Biochemist: The target is an ATPase from Bacteroidota: MKSLRFSLVAMLAFLGSAAFAQSKIDSIKVSGNCGMCKKRIEAAVKVDGVTAAEWSAKTKVLTLSYDSGKIKLDDVQRKIADVGHDTPKFKATEAVYDKLPGCCKYDRASQPAKQPESDHKH

The starting binder is: DALDELIREFQSLIKMLAEVGDDDDEEYVMLHIQLTTAIMQLKEFKRAGGYSEEEERRVVRAARMHLRMMKMLVYDFVRRARQ

In silico complex, binder last:
Amino acid sequence: MKSLRFSLVAMLAFLGSAAFAQSKIDSIKVSGNCGMCKKRIEAAVKVDGVTAAEWSAKTKVLTLSYDSGKIKLDDVQRKIADVGHDTPKFKATEAVYDKLPGCCKYDRASQPAKQPESDHKH
Amino acid sequence: DALDELIREFQSLIKMLAEVGDDDDEEYVMLHIQLTTAIMQLKEFKRAGGYSEEEERRVVRAARMHLRMMKMLVYDFVRRARQ
Repeated sequence: MKSLRFSLVAMLAFLGSAAFAQSKIDSIKVSGNCGMCKKRIEAAVKVDGVTAAEWSAKTKVLTLSYDSGKIKLDDVQRKIADVGHDTPKFKATEAVYDKLPGCCKYDRASQPAKQPESDHKH
Repeated sequence: DALDELIREFQSLIKMLAEVGDDDDEEYVMLHIQLTTAIMQLKEFKRAGGYSEEEERRVVRAARMHLRMMKMLVYDFVRRARQ
């Protein structure tokens, strides 16, 4: 598994390097369940500086193309959290989450998953 | 054209991957991200336009090399998942 991860990362860097000076494409995990979540998440990031966005309910991953001179990935994550969907850096408030439709009420972990990696040195 | 053909080939790999993949499988998720990213890169390149023939040839060549690598990885993943 670790060797496959390194290979996939290398492949991402290759195609990204060949592409386009100003546009960046990033992928982030965004909590959600269904097609209504997809519409809400993608609508939340329809802002100046974002040229394409696709969230997959199958993988829970948002792939985003944006102009890094106009908007930062942190700003995009905050906008998503503001409409009720947790991101890696920003979590939705309880009040906003509680107002989500029932099918959009994804499981919220109060703790990290059981993937103890990277933060431990040796 | 060559860009549209490449996009269709990456989309075909996503369909094949989805037949056996599970979102709890890290390898499946990473392969799916790689394929989605490649498709988005090609679509954005086409949409932006204004590229020279030389720029297009470089992008097509890079995408073909990436597609060959992704084919090997997806076919191997699918083969292992069906065992």

Structural biologist: All the structures and binding effects discussed here are predicted, not measured.

Biochemist: Binder H32, on helix 2, rests against target loop residue T59. Is H32A stronger, weaker or unchanged?

Structural biologist: Predicted weaker, so the starting design stays. No reliable pose emerges, but alanine is probably too short to reach T59.

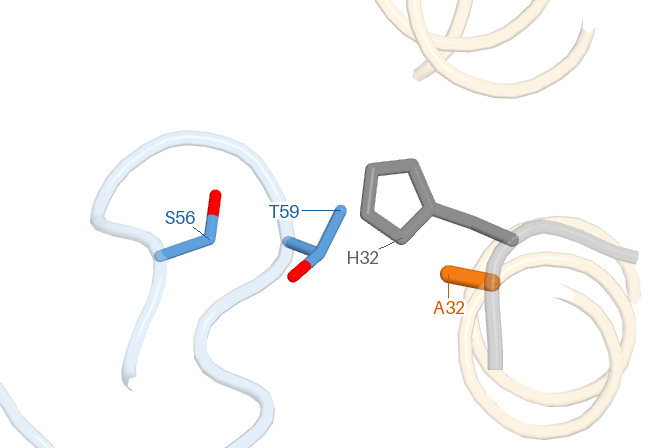
H32A near target S56 and T59, with the old side chain gray, the new one orange and target residues blue. The close-ups each come from a single predicted structure, whose polar contacts are dashed; a bond that most other predictions lack is treated as absent in the text.

Biochemist: Binder loop residue D23 also touches target T59. What would you expect from D23W?

Structural biologist: Expect much weaker binding. The binder cannot be placed confidently; a bulky indole may fit poorly where the two loops meet.

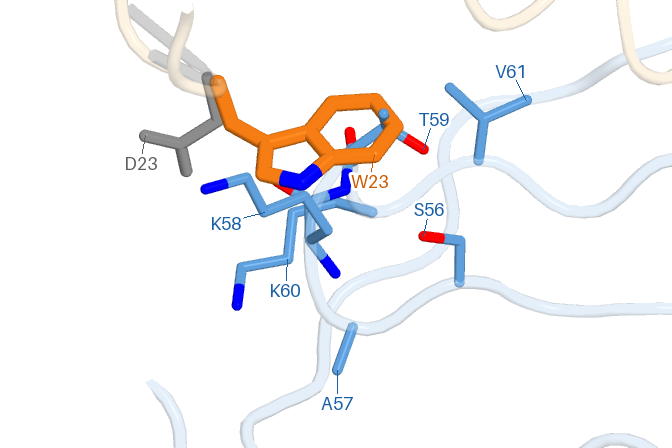
D23W, overlaid on the earlier pose, near target K58, T59 and K60.

Biochemist: On binder helix 2, I33 contacts target S27 and V61, while M40 lies across target I25, A52, A53, T63, L64 and S65. Does I33R+M40F bind more or less avidly?

Structural biologist: Far less avidly, by prediction, with no dependable pose. Burying a charge or a rigid ring against these strands could be costly, but the two effects cannot be separated.

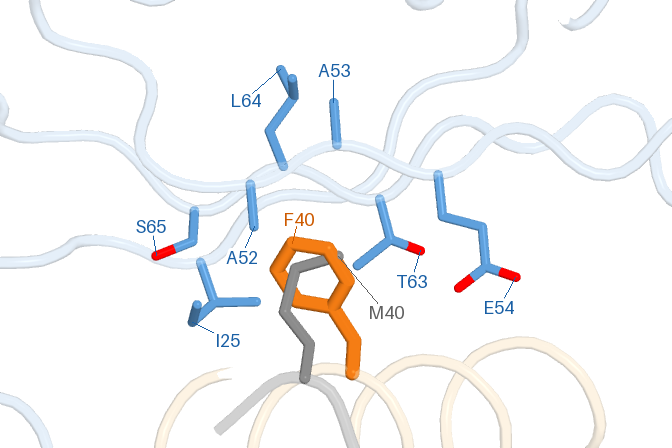
M40F among target I25, A52, A53, T63 and S65.

Biochemist: Back to binder D23, beside target T59. Sort D23E: stronger, weaker or no change?

Structural biologist: Predicted much stronger, making it the best design so far. E23 keeps T59 and adds packing and a salt bridge with target K60, plausibly through its extra methylene's reach. The pose shifts, bringing binder T37 against target I25 and binder Q41 against target F14, while binder R47 hydrogen-bonds to the target's T51 backbone.

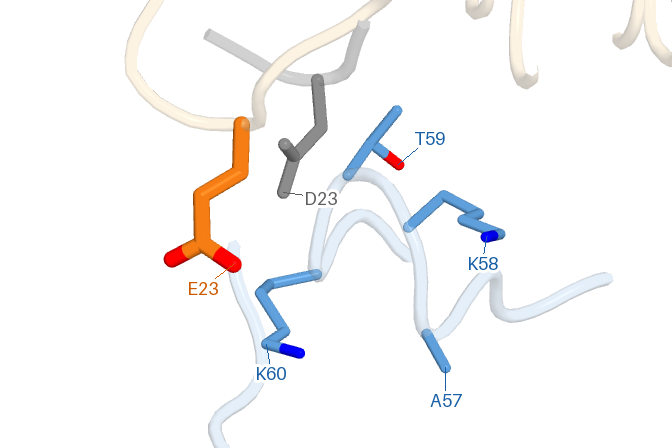
D23E beside target K58, T59 and K60.

Biochemist: Binder E44, on helix 2, hydrogen-bonds to target T51. What should happen if E44L is added?

Structural biologist: Expect stronger binding, so this edit carries forward too. Leucine trades the hydrogen bond for packing against target A52. A nonpolar group may suit this strand surface better than a carboxylate, which is costly to strip of water.

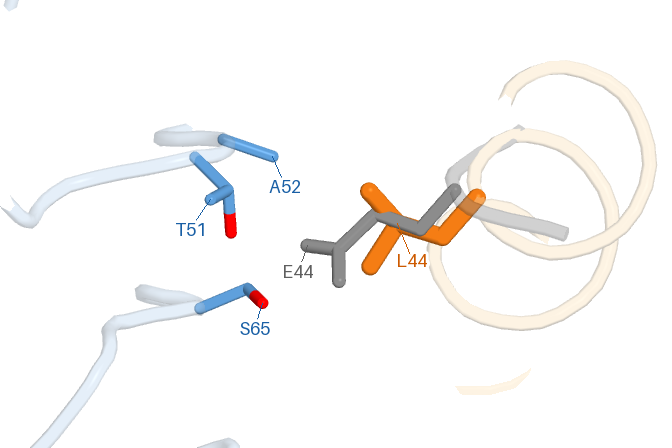
E44L near target T51, A52 and S65.

Biochemist: Binder Y28, early in helix 2, leans on target T59. Is Y28W more or less avid than the best design so far?

Structural biologist: Much less avid in the prediction. Without a trustworthy pose, I can only suggest that the larger ring system fits this loop poorly.

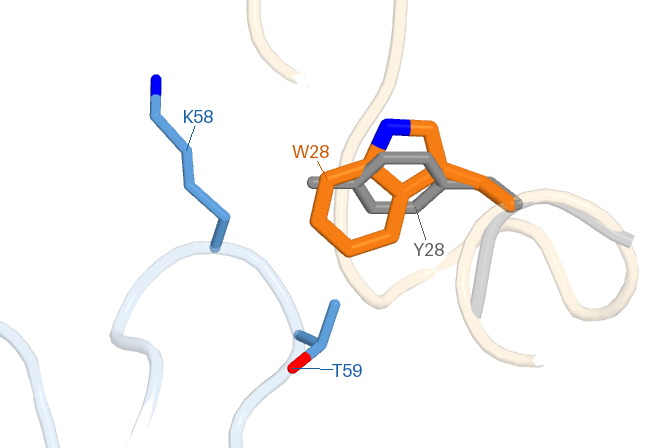
Y28W, overlaid on the earlier pose, beside target K58 and T59.

Biochemist: Binder M16, on helix 1, has no consistent target contact. Which bin for M16R: stronger, weaker or no change?

Structural biologist: Essentially no predicted change, so methionine stays. The pose moves, but arginine finds no lasting partner either, probably because the position lies outside the interface.

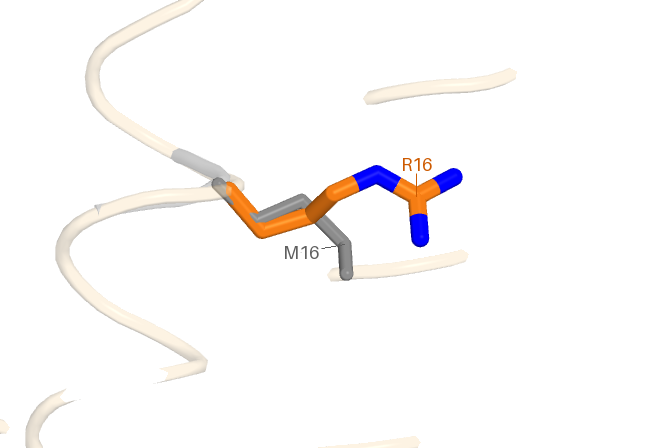
M16R, with the earlier binder overlaid on the new pose and no target residue close enough to draw.

Biochemist: Binder Q41, on helix 2, touches target F14, L15 and I25. What do you expect of Q41I?

Structural biologist: Expect roughly unchanged binding; glutamine stays. Isoleucine retains only I25, and as the pose shifts, binder L42 and A63 leave target F14. Any benefit of a greasier side chain may be offset by lost packing.

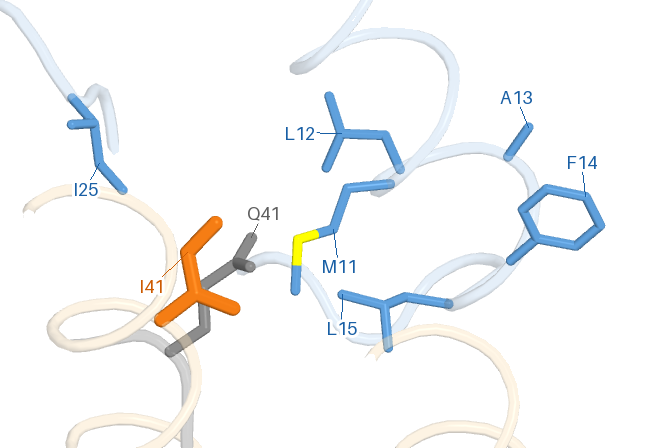
Q41I near target F14, L15 and I25.

Biochemist: Return to binder H32, against target T59. Does H32R bind more or less avidly?

Structural biologist: Far less avidly, as modelled. Arginine leaves T59 to form a salt bridge with target E54, in a different pose. That charge pair apparently cannot make up for the original arrangement. Together with H32A, this suggests histidine fits particularly well.

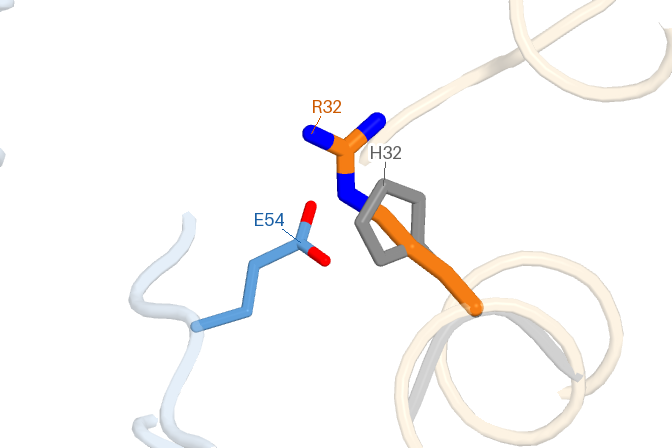
H32R and target E54, with the earlier binder overlaid on the new pose.

Biochemist: Binder M40 now covers target I25, A52, A53, T63 and S65. Is M40Q stronger, weaker or the same?

Structural biologist: Predicted much weaker, with no convincing pose. Glutamine has a similar length, but its polar amide probably suits the isoleucine and alanines of this patch less than methionine's thioether does.

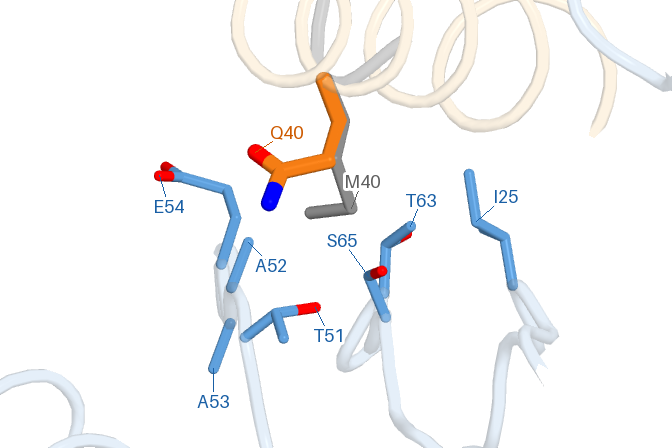
M40Q, overlaid on the earlier pose, among target I25, A52, A53 and T63.

Biochemist: What would you expect if binder Y28, on target T59, receives the edit Y28I?

Structural biologist: Expect a large loss of binding. Isoleucine makes no stable target contact, and binder E23 loses its packing and salt bridge with target K60, although binder H66 gains target M11. Tyrosine may brace this end of the interface in a way neither isoleucine nor tryptophan can.

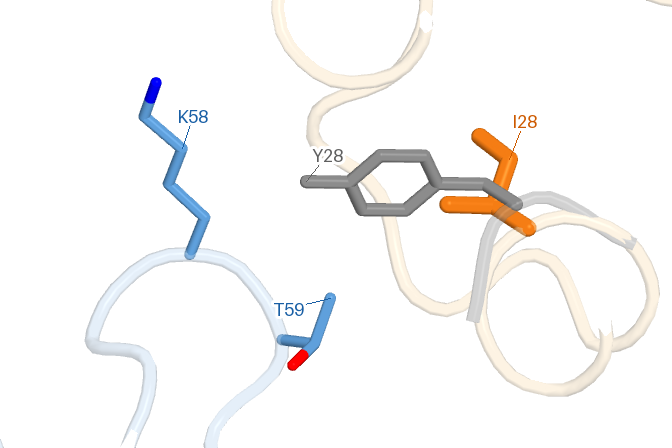
Y28I beside target K58 and T59.

Biochemist: Take binder M40 again, on the target strands around I25 and A52. Is M40S more or less avid?

Structural biologist: Computed to be far less avid, and its placement is uncertain. Serine is both short and polar, so it probably leaves the patch uncovered.

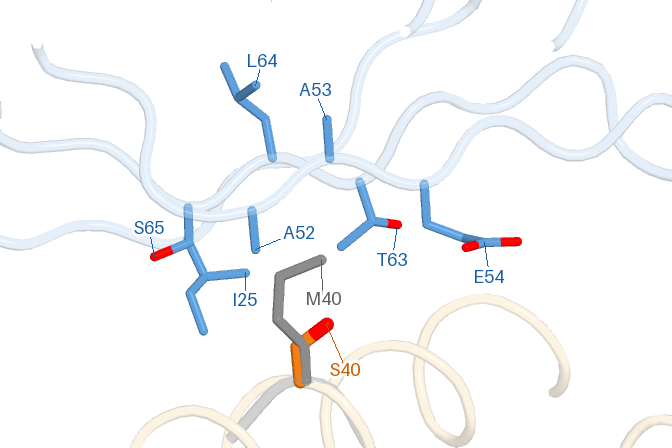
M40S, overlaid on the earlier pose, among target I25, A52, A53 and T63.

Biochemist: Binder F45, on helix 2, has no persistent target contact in the best design so far. Stronger, weaker or no change for F45L?

Structural biologist: No real change is predicted, so F45 stays. Leucine only grazes target F20, and in the shifted pose binder L42 loses target F14. The position seems peripheral.

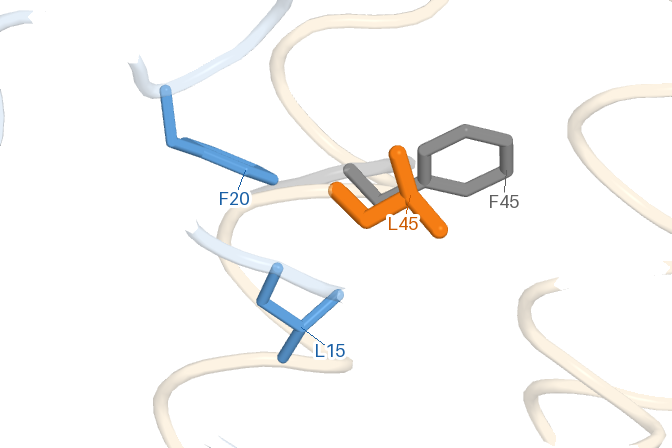
F45L near target L15 and F20.

Biochemist: Binder V29, on helix 2, sits against target T59. What should V29Y do?

Structural biologist: Expect much weaker binding. There is no reliable pose to inspect, but a space that holds valine may be too tight for tyrosine.

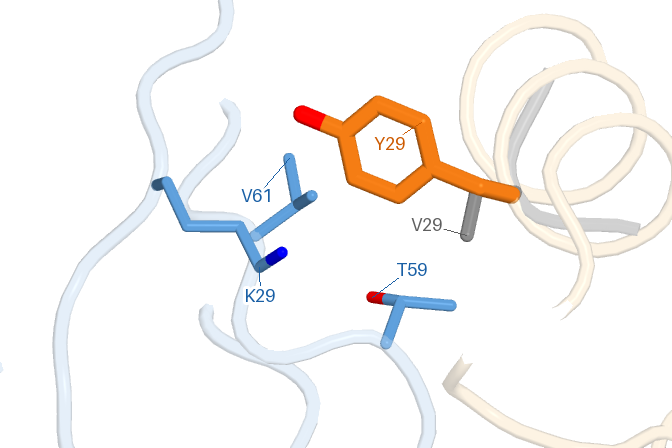
V29Y, overlaid on the earlier pose, near target K29, T59 and V61.

Biochemist: Binder E23 touches target T59 and forms the salt bridge with target K60. More or less avid with E23P?

Structural biologist: Far less, the prediction says. Proline loses both partners and merely brushes target K58. It has no charge to offer, and may also constrain the binder's loop.

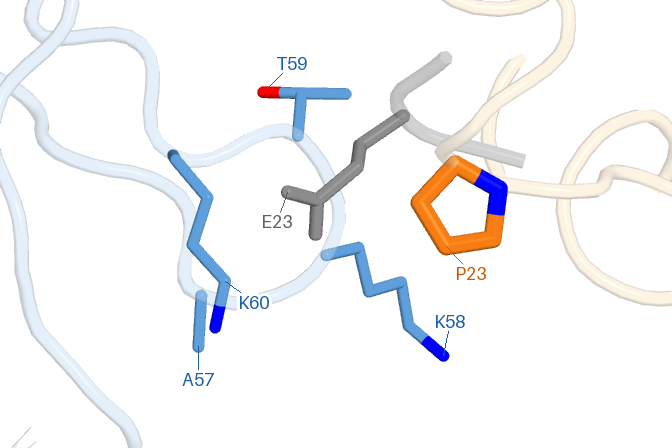
E23P beside target K58, T59 and K60.

Biochemist: And E23L, replacing that same partner of target T59 and K60: stronger, weaker or unchanged?

Structural biologist: Predicted much weaker. Leucine still touches both but cannot form the salt bridge. Elsewhere, binder M40 gains target L64 and binder L42 loses target F14. Since aspartate also does worse than glutamate, the position seems to need both negative charge and reach.

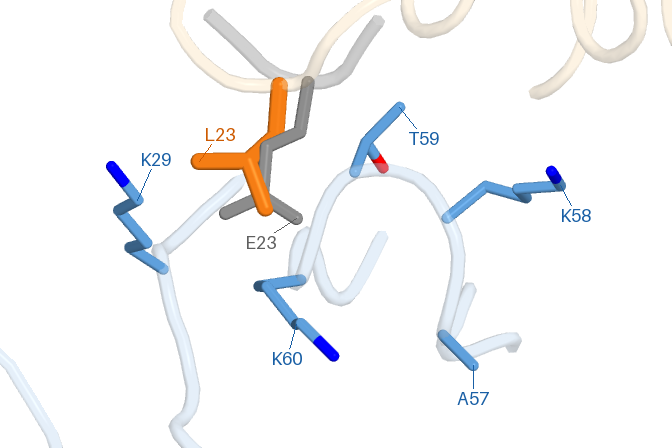
E23L beside target K58, T59 and K60.

Biochemist: On binder helix 1, K15 has no steady partner on the target, and A18 just skims target K58. What would you expect from K15D+A18D?

Structural biologist: Expect much stronger binding; this becomes the best design so far. The pose shifts and D18 settles against K58, while D15 makes no lasting contact. A more negative helix may complement the target loop carrying K58 and K60, though no new salt bridge appears and neither edit can be credited alone.

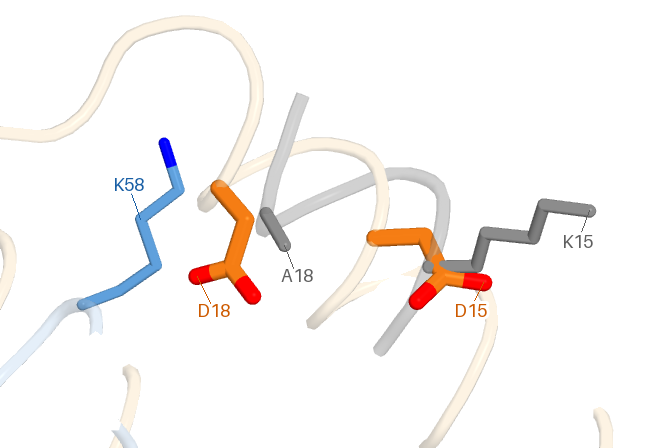
K15D+A18D with target K58.

Biochemist: In that design, binder Q41 touches only target I25. Does Q41I bind more or less avidly here?

Structural biologist: About equally, by prediction, so glutamine remains. Isoleucine keeps I25 and adds target F14, but the pose moves and binder A62 loses that same phenylalanine. The exchange may simply balance out.

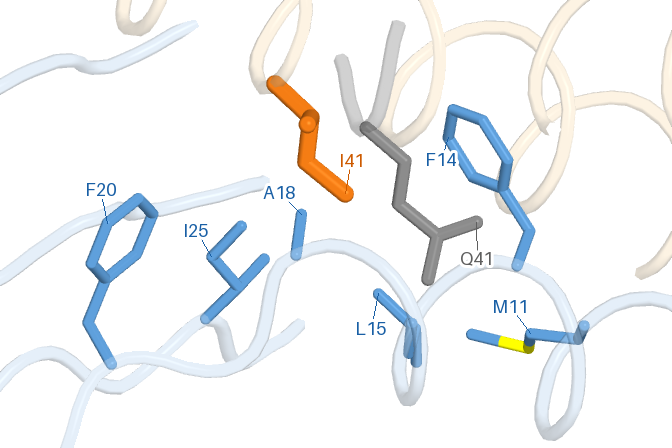
Q41I near target F14, L15 and I25.

Biochemist: Binder Q34, on helix 2, hydrogen-bonds to target S7. Sort Q34H: stronger, weaker or no change?

Structural biologist: No appreciable change is predicted, and the edit is not kept. Histidine lies against target M11 instead, so one contact with the target helix seems to substitute for another.

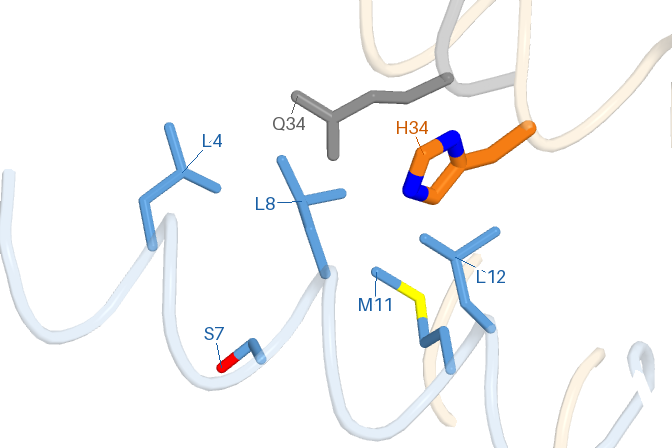
Q34H near target S7, L8 and M11.

Biochemist: Which design is best overall?

Structural biologist: K15D+A18D+D23E+E44L, with a confidently modelled interface and much stronger predicted binding than the start: DALDELIREFQSLIDMLDEVGDEDDEEYVMLHIQLTTAIMQLKLFKRAGGYSEEEERRVVRAARMHLRMMKMLVYDFVRRARQ

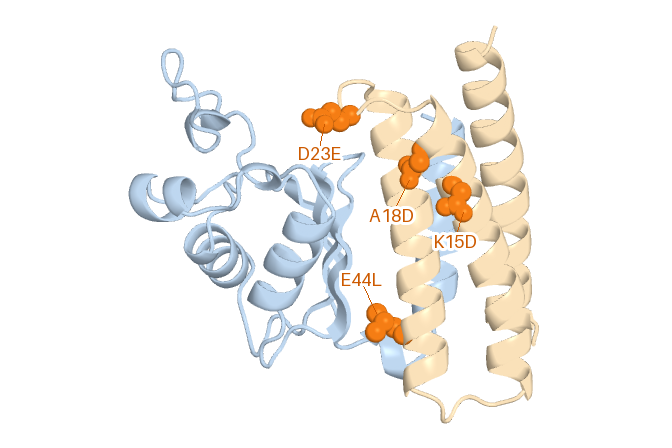
The final complex, with the target pale blue, the binder pale orange and the side chains of K15D+A18D+D23E+E44L as orange spheres.

Biochemist: What does this target want from a binder?

Structural biologist: The predictions favor negative charge near the target's K58 to K60 loop: glutamate at binder position 23, long enough to reach K60, and aspartates at 15 and 18, assessed only as a pair. Around target T59, they favor keeping binder Y28, V29 and H32, where size and shape appear to matter closely.

Against the target strands, they favor flexible, nonpolar methionine at binder position 40, with I33, T36 and T37 packing nearby and R47 bonding to the target backbone. Leucine is preferred to glutamate at 44, although its contact with target A52 does not persist in the final model. Binder L42, A62 and A63 cover target F14, while binder positions 16, 34, 41 and 45 tolerate the edits tried without gaining from them.

The predictions argue against bulkier rings around target T59, shrinking binder Y28 or H32, polar residues at 40, and losing the charge at 23. They also caution that a new salt bridge, like that of H32R, can come at the cost of the pose that supports the other contacts.